# Editing a nanobody against thiamine-phosphate synthase

The target is thiamine-phosphate synthase from Nitrospinota: MKGYGNPESQVENPPDPHPLENFRLYIITDRHLLPEQQFLPAVESALRGGARAIQVREKDLSPADLLALARRLRELTRTYGARLLINDRADIAVMAEADGVHLTEASAPAGEVRKRFPGLLIGVSTHSQEKAREAEEQGADFITFGPVFDTPSKREYGPPLGLERLREVARCVRLPVLGLGGIKKTQAASVREQGAFGVALISGIWNSLDIQQETFEYLRILSEVTHS

The starting nanobody, numbered sequentially rather than by an antibody scheme: QVQLVESGGGMVQPGGSLRLSCAASGFTFSTDDMSWVRRAPGKGPEWVSYIYLFTGITLYADSVKGRFTISRDNAKNTLYLQMNSLKPEDTALYYCARIDQLGSGSAYWGQGTQVTVSS

All structures and effects of edits here are computed predictions, not measurements.

## Round 1: T58P

The binder's T58, in CDR2, only grazes target R116. Here T58P keeps predicted binding about steady. Proline grazes R116 too, although binder T31 loses contact with target P63. The threonine side chain seems to contribute little, and the starting design stays.

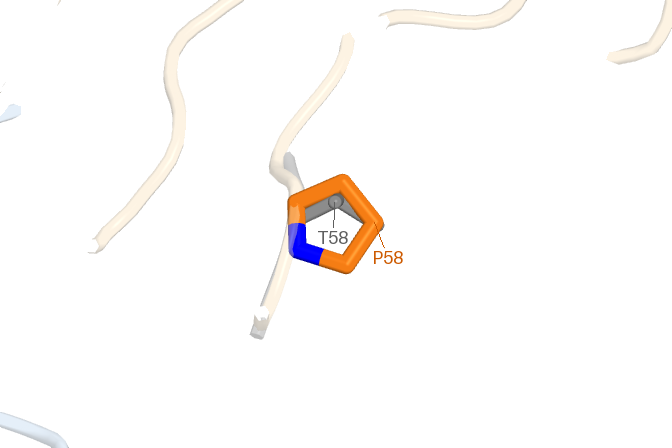
T58P, old side chain gray and new orange, with no target residue (blue in close-ups) near enough to draw. Each close-up shows one of several predicted models, with close polar atoms joined by dashes; some don't hold up in repeat predictions, and the text doesn't count them.

## Round 2: L59R

Let's talk about L59R, which replaces a CDR2 leucine lying against target R116. It badly hurts predicted binding and is dropped. No reliable pose emerges, but a positive charge beside the target's arginine is a plausible problem, as is losing leucine's nonpolar contact.

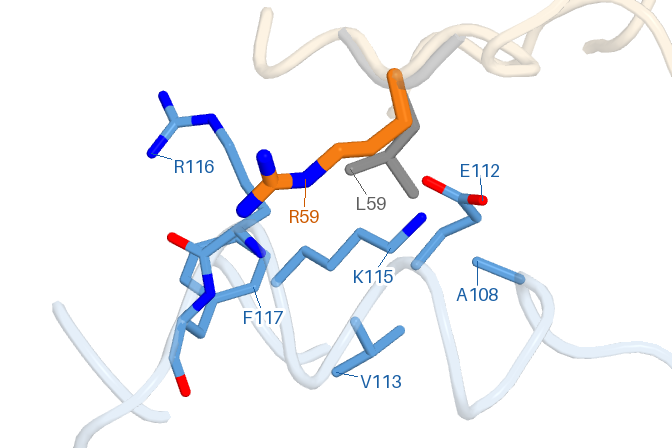
L59R laid onto the earlier pose, with target E112, K115 and R116.

## Round 3: T31D

T31D adds a negative charge in CDR1, where threonine rests on target P63. The prediction places it above the best design so far, so it is carried forward. Aspartate keeps that contact, and the backbone of binder T58 gains a hydrogen bond to target R116. The charge may suit a neighborhood that includes target K59 and R89, though no new salt bridge appears.

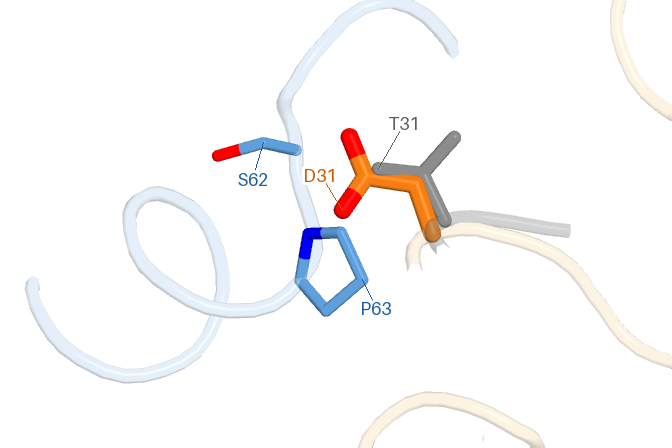
T31D beside target S62 and P63.

## Round 4: Q101F

In CDR3, Q101 touches target A106 and hydrogen-bonds to its backbone, while its own backbone bonds to target K59. With Q101F, binding is expected to be severely compromised. The pose shifts, putting phenylalanine against target S128, Q129, F145, R165 and V169, and binder I57 leaves target F117. Losing glutamine's polar anchor may explain the move. Q101 stays.

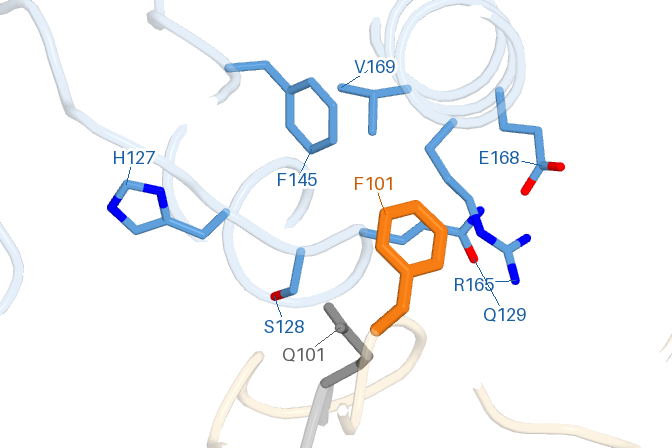
Q101F with the old binder laid onto the new pose, near target Q129, F145 and R165.

## Round 5: L102E

L102E puts an acid in place of a CDR3 leucine touching target K59 and D60. The predicted call is no real difference. Glutamate touches K59 without a salt bridge and loses D60, suggesting that leucine's contacts matter little. The edit is not kept.

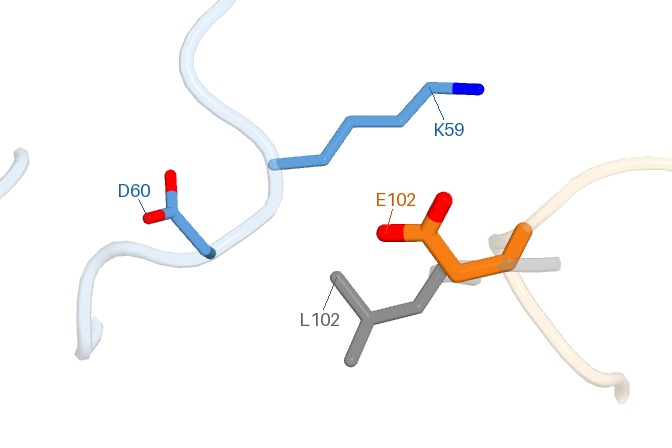
L102E beside target K59 and D60.

## Round 6: D31V

D31V makes the binder residue on target P63 nonpolar. Modelled binding is weakened relative to the best design so far, so D31 stays. Valine still meets P63, but binder T58 loses its bond to target R116, and binder L59 leaves target V113. Touching the proline is apparently only part of the job, with polarity or charge also counting.

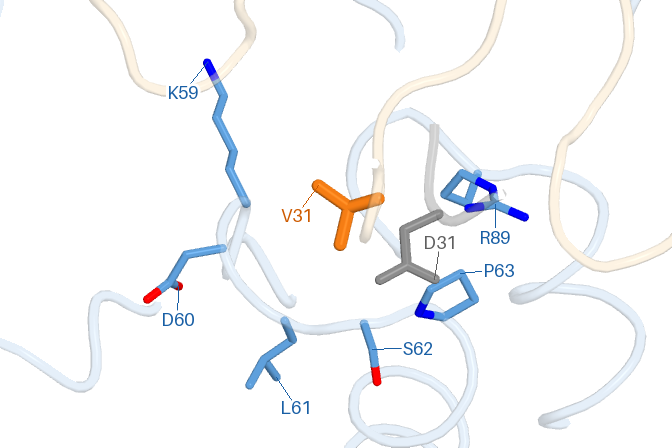
D31V with the old binder laid onto the new pose, near target K59, P63 and R89.

## Round 7: F54I

The CDR2 residue F54 covers target P63 and A64, in a helix. Here F54I sharply lowers predicted binding and is discarded. There is no trustworthy pose to inspect, but branched isoleucine probably cannot reproduce the ring's broad, flat contact.

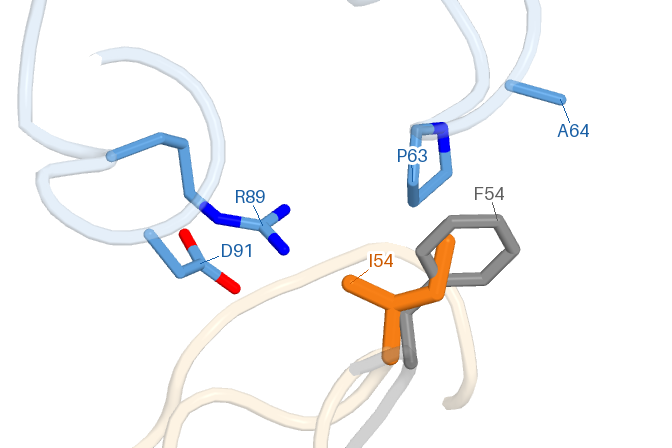
F54I with target P63, A64, R89 and D91.

## Round 8: F54M

Now consider F54M, which trades the same binder ring on target P63 and A64 for a flexible chain. It greatly hurts modelled binding, leaving the placement uncertain. Since two differently shaped nonpolar replacements fare poorly, the ring itself likely matters. F54 is retained.

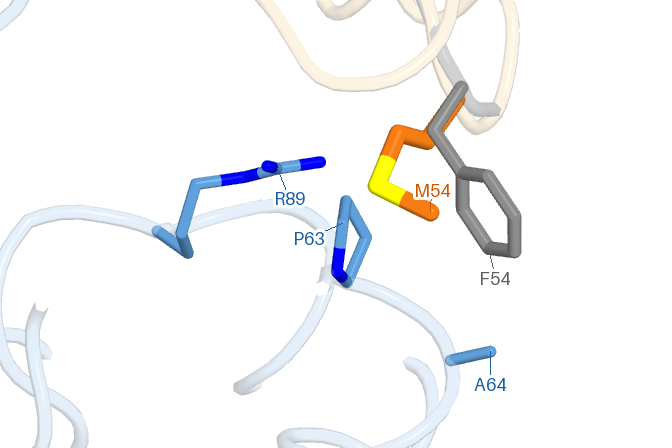
F54M laid onto the earlier pose, with target P63, A64 and R89.

## Round 9: L53S

L53S changes a CDR2 leucine that has no consistent target contact. Its computed binding ranks above the best design so far, and it joins T31D.

Serine hydrogen-bonds to target R89, as does the backbone of binder D31. Binder Y52 gains target A90 and binder F54 gains target L67, while binder T58 loses its bond to target R116 and binder L59 leaves target E112 and V113. A small hydroxyl side chain plausibly lets both loops settle around R89.

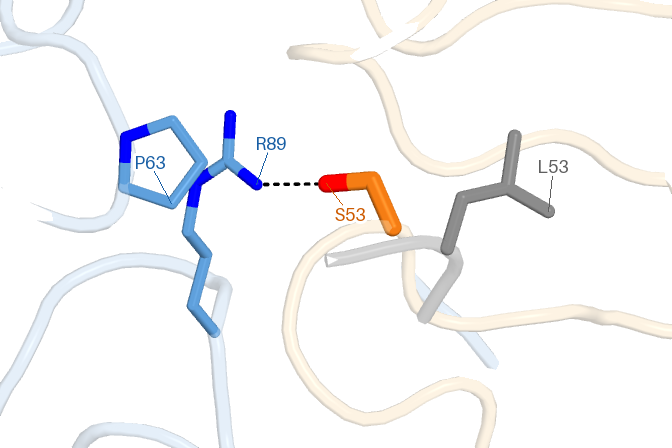
L53S beside target P63 and R89.

## Round 10: Y52L

In CDR2, Y52 sits against target A90, D91 and F117. With Y52L, binding would be expected to suffer heavily, so tyrosine stays. The variant has no dependable pose. Leucine probably lacks the reach and aromatic face to span this partly polar patch.

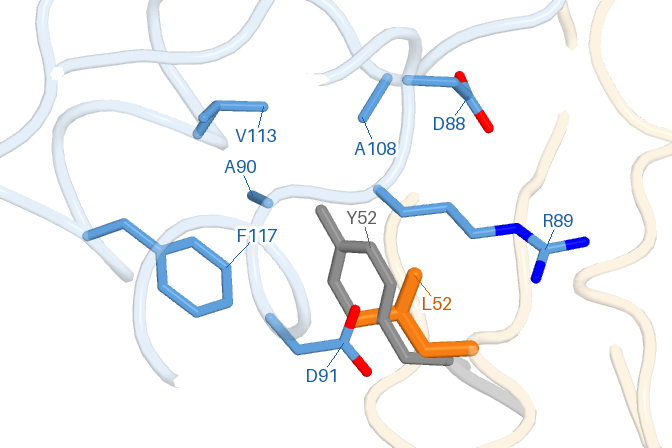
Y52L with target R89, A90, D91 and F117.

## Round 11: Y52R

Y52R puts a long, positive side chain where the binder's tyrosine meets target A90, D91 and F117. The predicted call is far worse, and the edit is dropped. No convincing complex forms in the model. Arginine could in principle pair with D91, but lost ring packing or repulsion from target R89 may outweigh that.

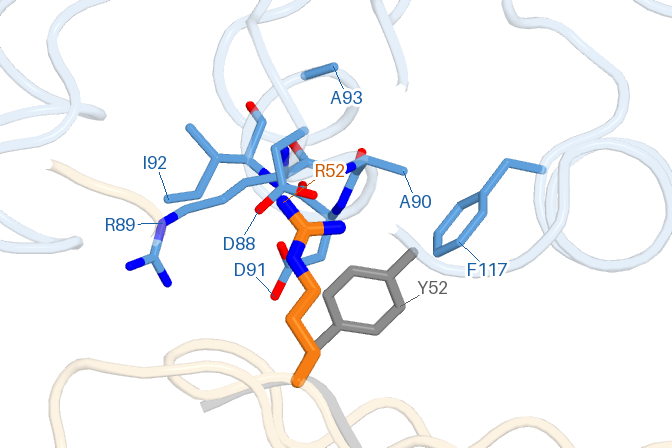
Y52R laid onto the earlier pose, with target R89, A90, D91 and F117.

## Round 12: Y50G

Y50G removes a CDR2 ring that contacts target S107 and A108. Predicted binding is essentially unchanged from the best design so far. Glycine makes no lasting contact, but binder W47 picks up target A108, perhaps compensating. This tyrosine looks dispensable, though the edit is not carried forward.

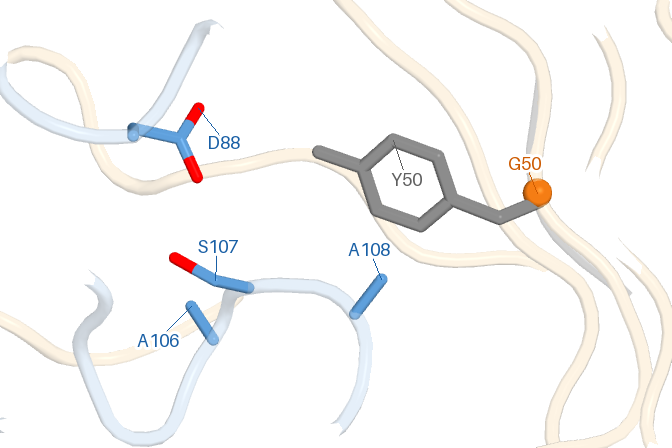
Y50G with target D88, A106, S107 and A108.

## Round 13: S53N

The binder's S53 hydrogen-bonds to target R89. Here S53N lowers predicted binding steeply and is rejected. Asparagine keeps the bond, and binder F54 gains target I92. However, binder D31 leaves target P63, binder Y52 leaves target A90, and binder T55 loses its backbone bond to target D91. Making the same bond with a larger side chain may displace the neighbors.

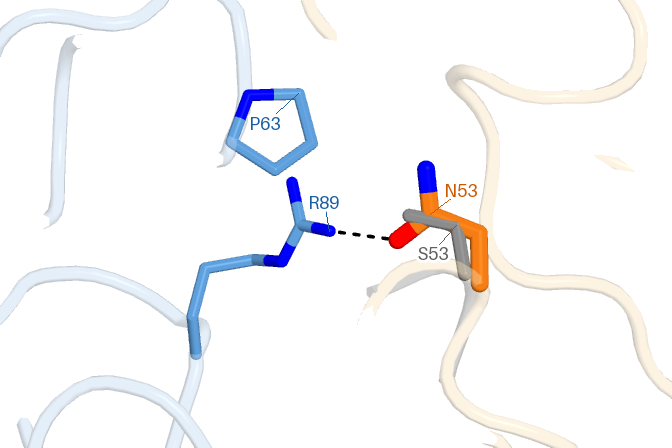
S53N beside target P63 and R89.

## Round 14: S53G

Let's look at S53G, which removes the binder hydroxyl bonded to target R89. It hurts predicted binding, so serine stays. Glycine has no stable contact, and binder Y52 and T55 suffer the same losses as with asparagine. New contacts from binder Q101 and L102 to target D88 and D60 apparently cannot compensate. Smallness alone seems insufficient here.

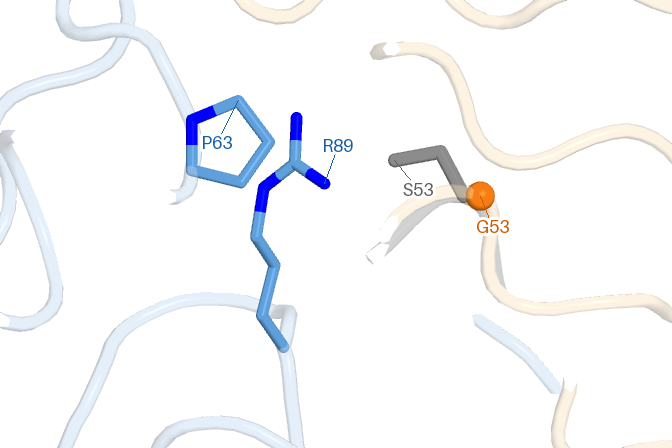
S53G beside target P63 and R89.

## Round 15: L102G

L102G strips the side chain from a CDR3 leucine that by now has no persistent target contact. The prediction puts it above the best design so far, and it is kept. Glycine only brushes target K59, so contacts don't explain the gain. Less bulk or greater backbone freedom might help the loop.

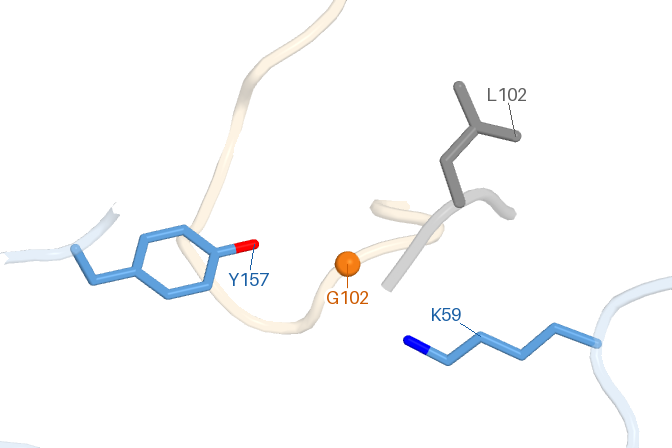
L102G with the old binder laid onto the new pose, near target K59 and Y157.

## Round 16: D33E

In CDR1, D33 forms a salt bridge with target R89. If it is lengthened by D33E, binding is expected to be compromised. Glutamate keeps the bridge and lies against R89, but also brings its charge close to target D88. Repulsion is a likely cost, and aspartate stays.

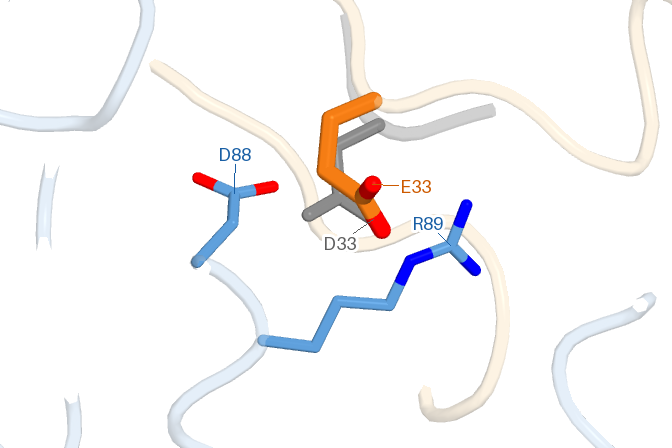
D33E beside target D88 and R89.

## Round 17: L59T

L59T puts a shorter, polar residue where the binder's leucine meets target R116. The predicted call is far worse, with no reliable pose, and leucine stays. Since uncharged threonine fares badly as arginine did, the shared problem may be losing leucine's nonpolar fit against R116.

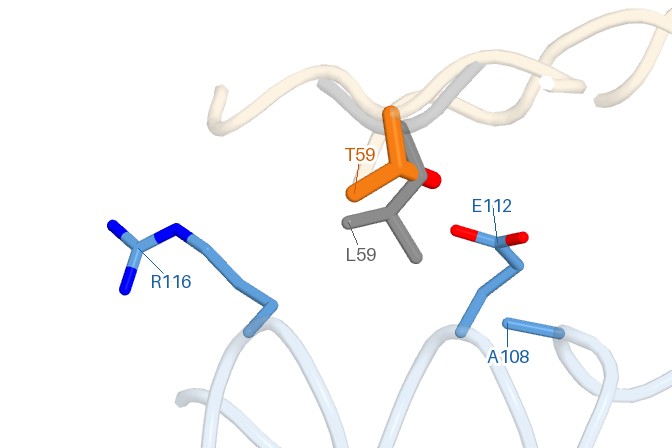
L59T laid onto the earlier pose, with target A108, E112 and R116.

## What this target wants

The best design overall is T31D+L53S+L102G, with a confidently modelled interface and predicted binding far better than the start's.

Its sequence is: QVQLVESGGGMVQPGGSLRLSCAASGFTFSDDDMSWVRRAPGKGPEWVSYIYSFTGITLYADSVKGRFTISRDNAKNTLYLQMNSLKPEDTALYYCARIDQGGSGSAYWGQGTQVTVSS

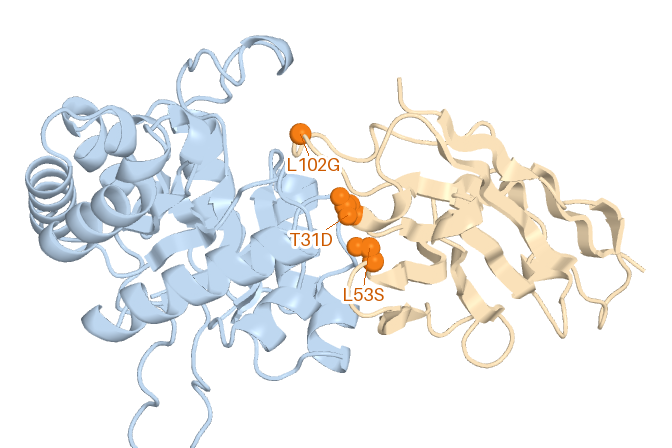
The final complex, target pale blue and binder pale orange, with side chains changed by T31D+L53S+L102G as orange spheres.

The predictions favor short polar residues around target R89: binder D33 for a salt bridge, S53 for a hydrogen bond, and D31, which bonds through its backbone. Lengthening position 33 or 53 is disfavored even when the bond survives, as are glycine at 53 and valine at 31.

They also favor aromatic rings at binder Y52, against target R89, A90, D91 and F117, and at binder F54, against target P63, A64, L67 and M95. The binder does best keeping leucine at 59, beside target R116, and glutamine at 101. Every replacement tried at these four positions carries a large predicted penalty.

Binder positions 50 and 58 tolerate the edits tried, and 102 does best as glycine. Binder W47, T55, I57, D62 and I99 also contact the target in the model, but their preferences are untested.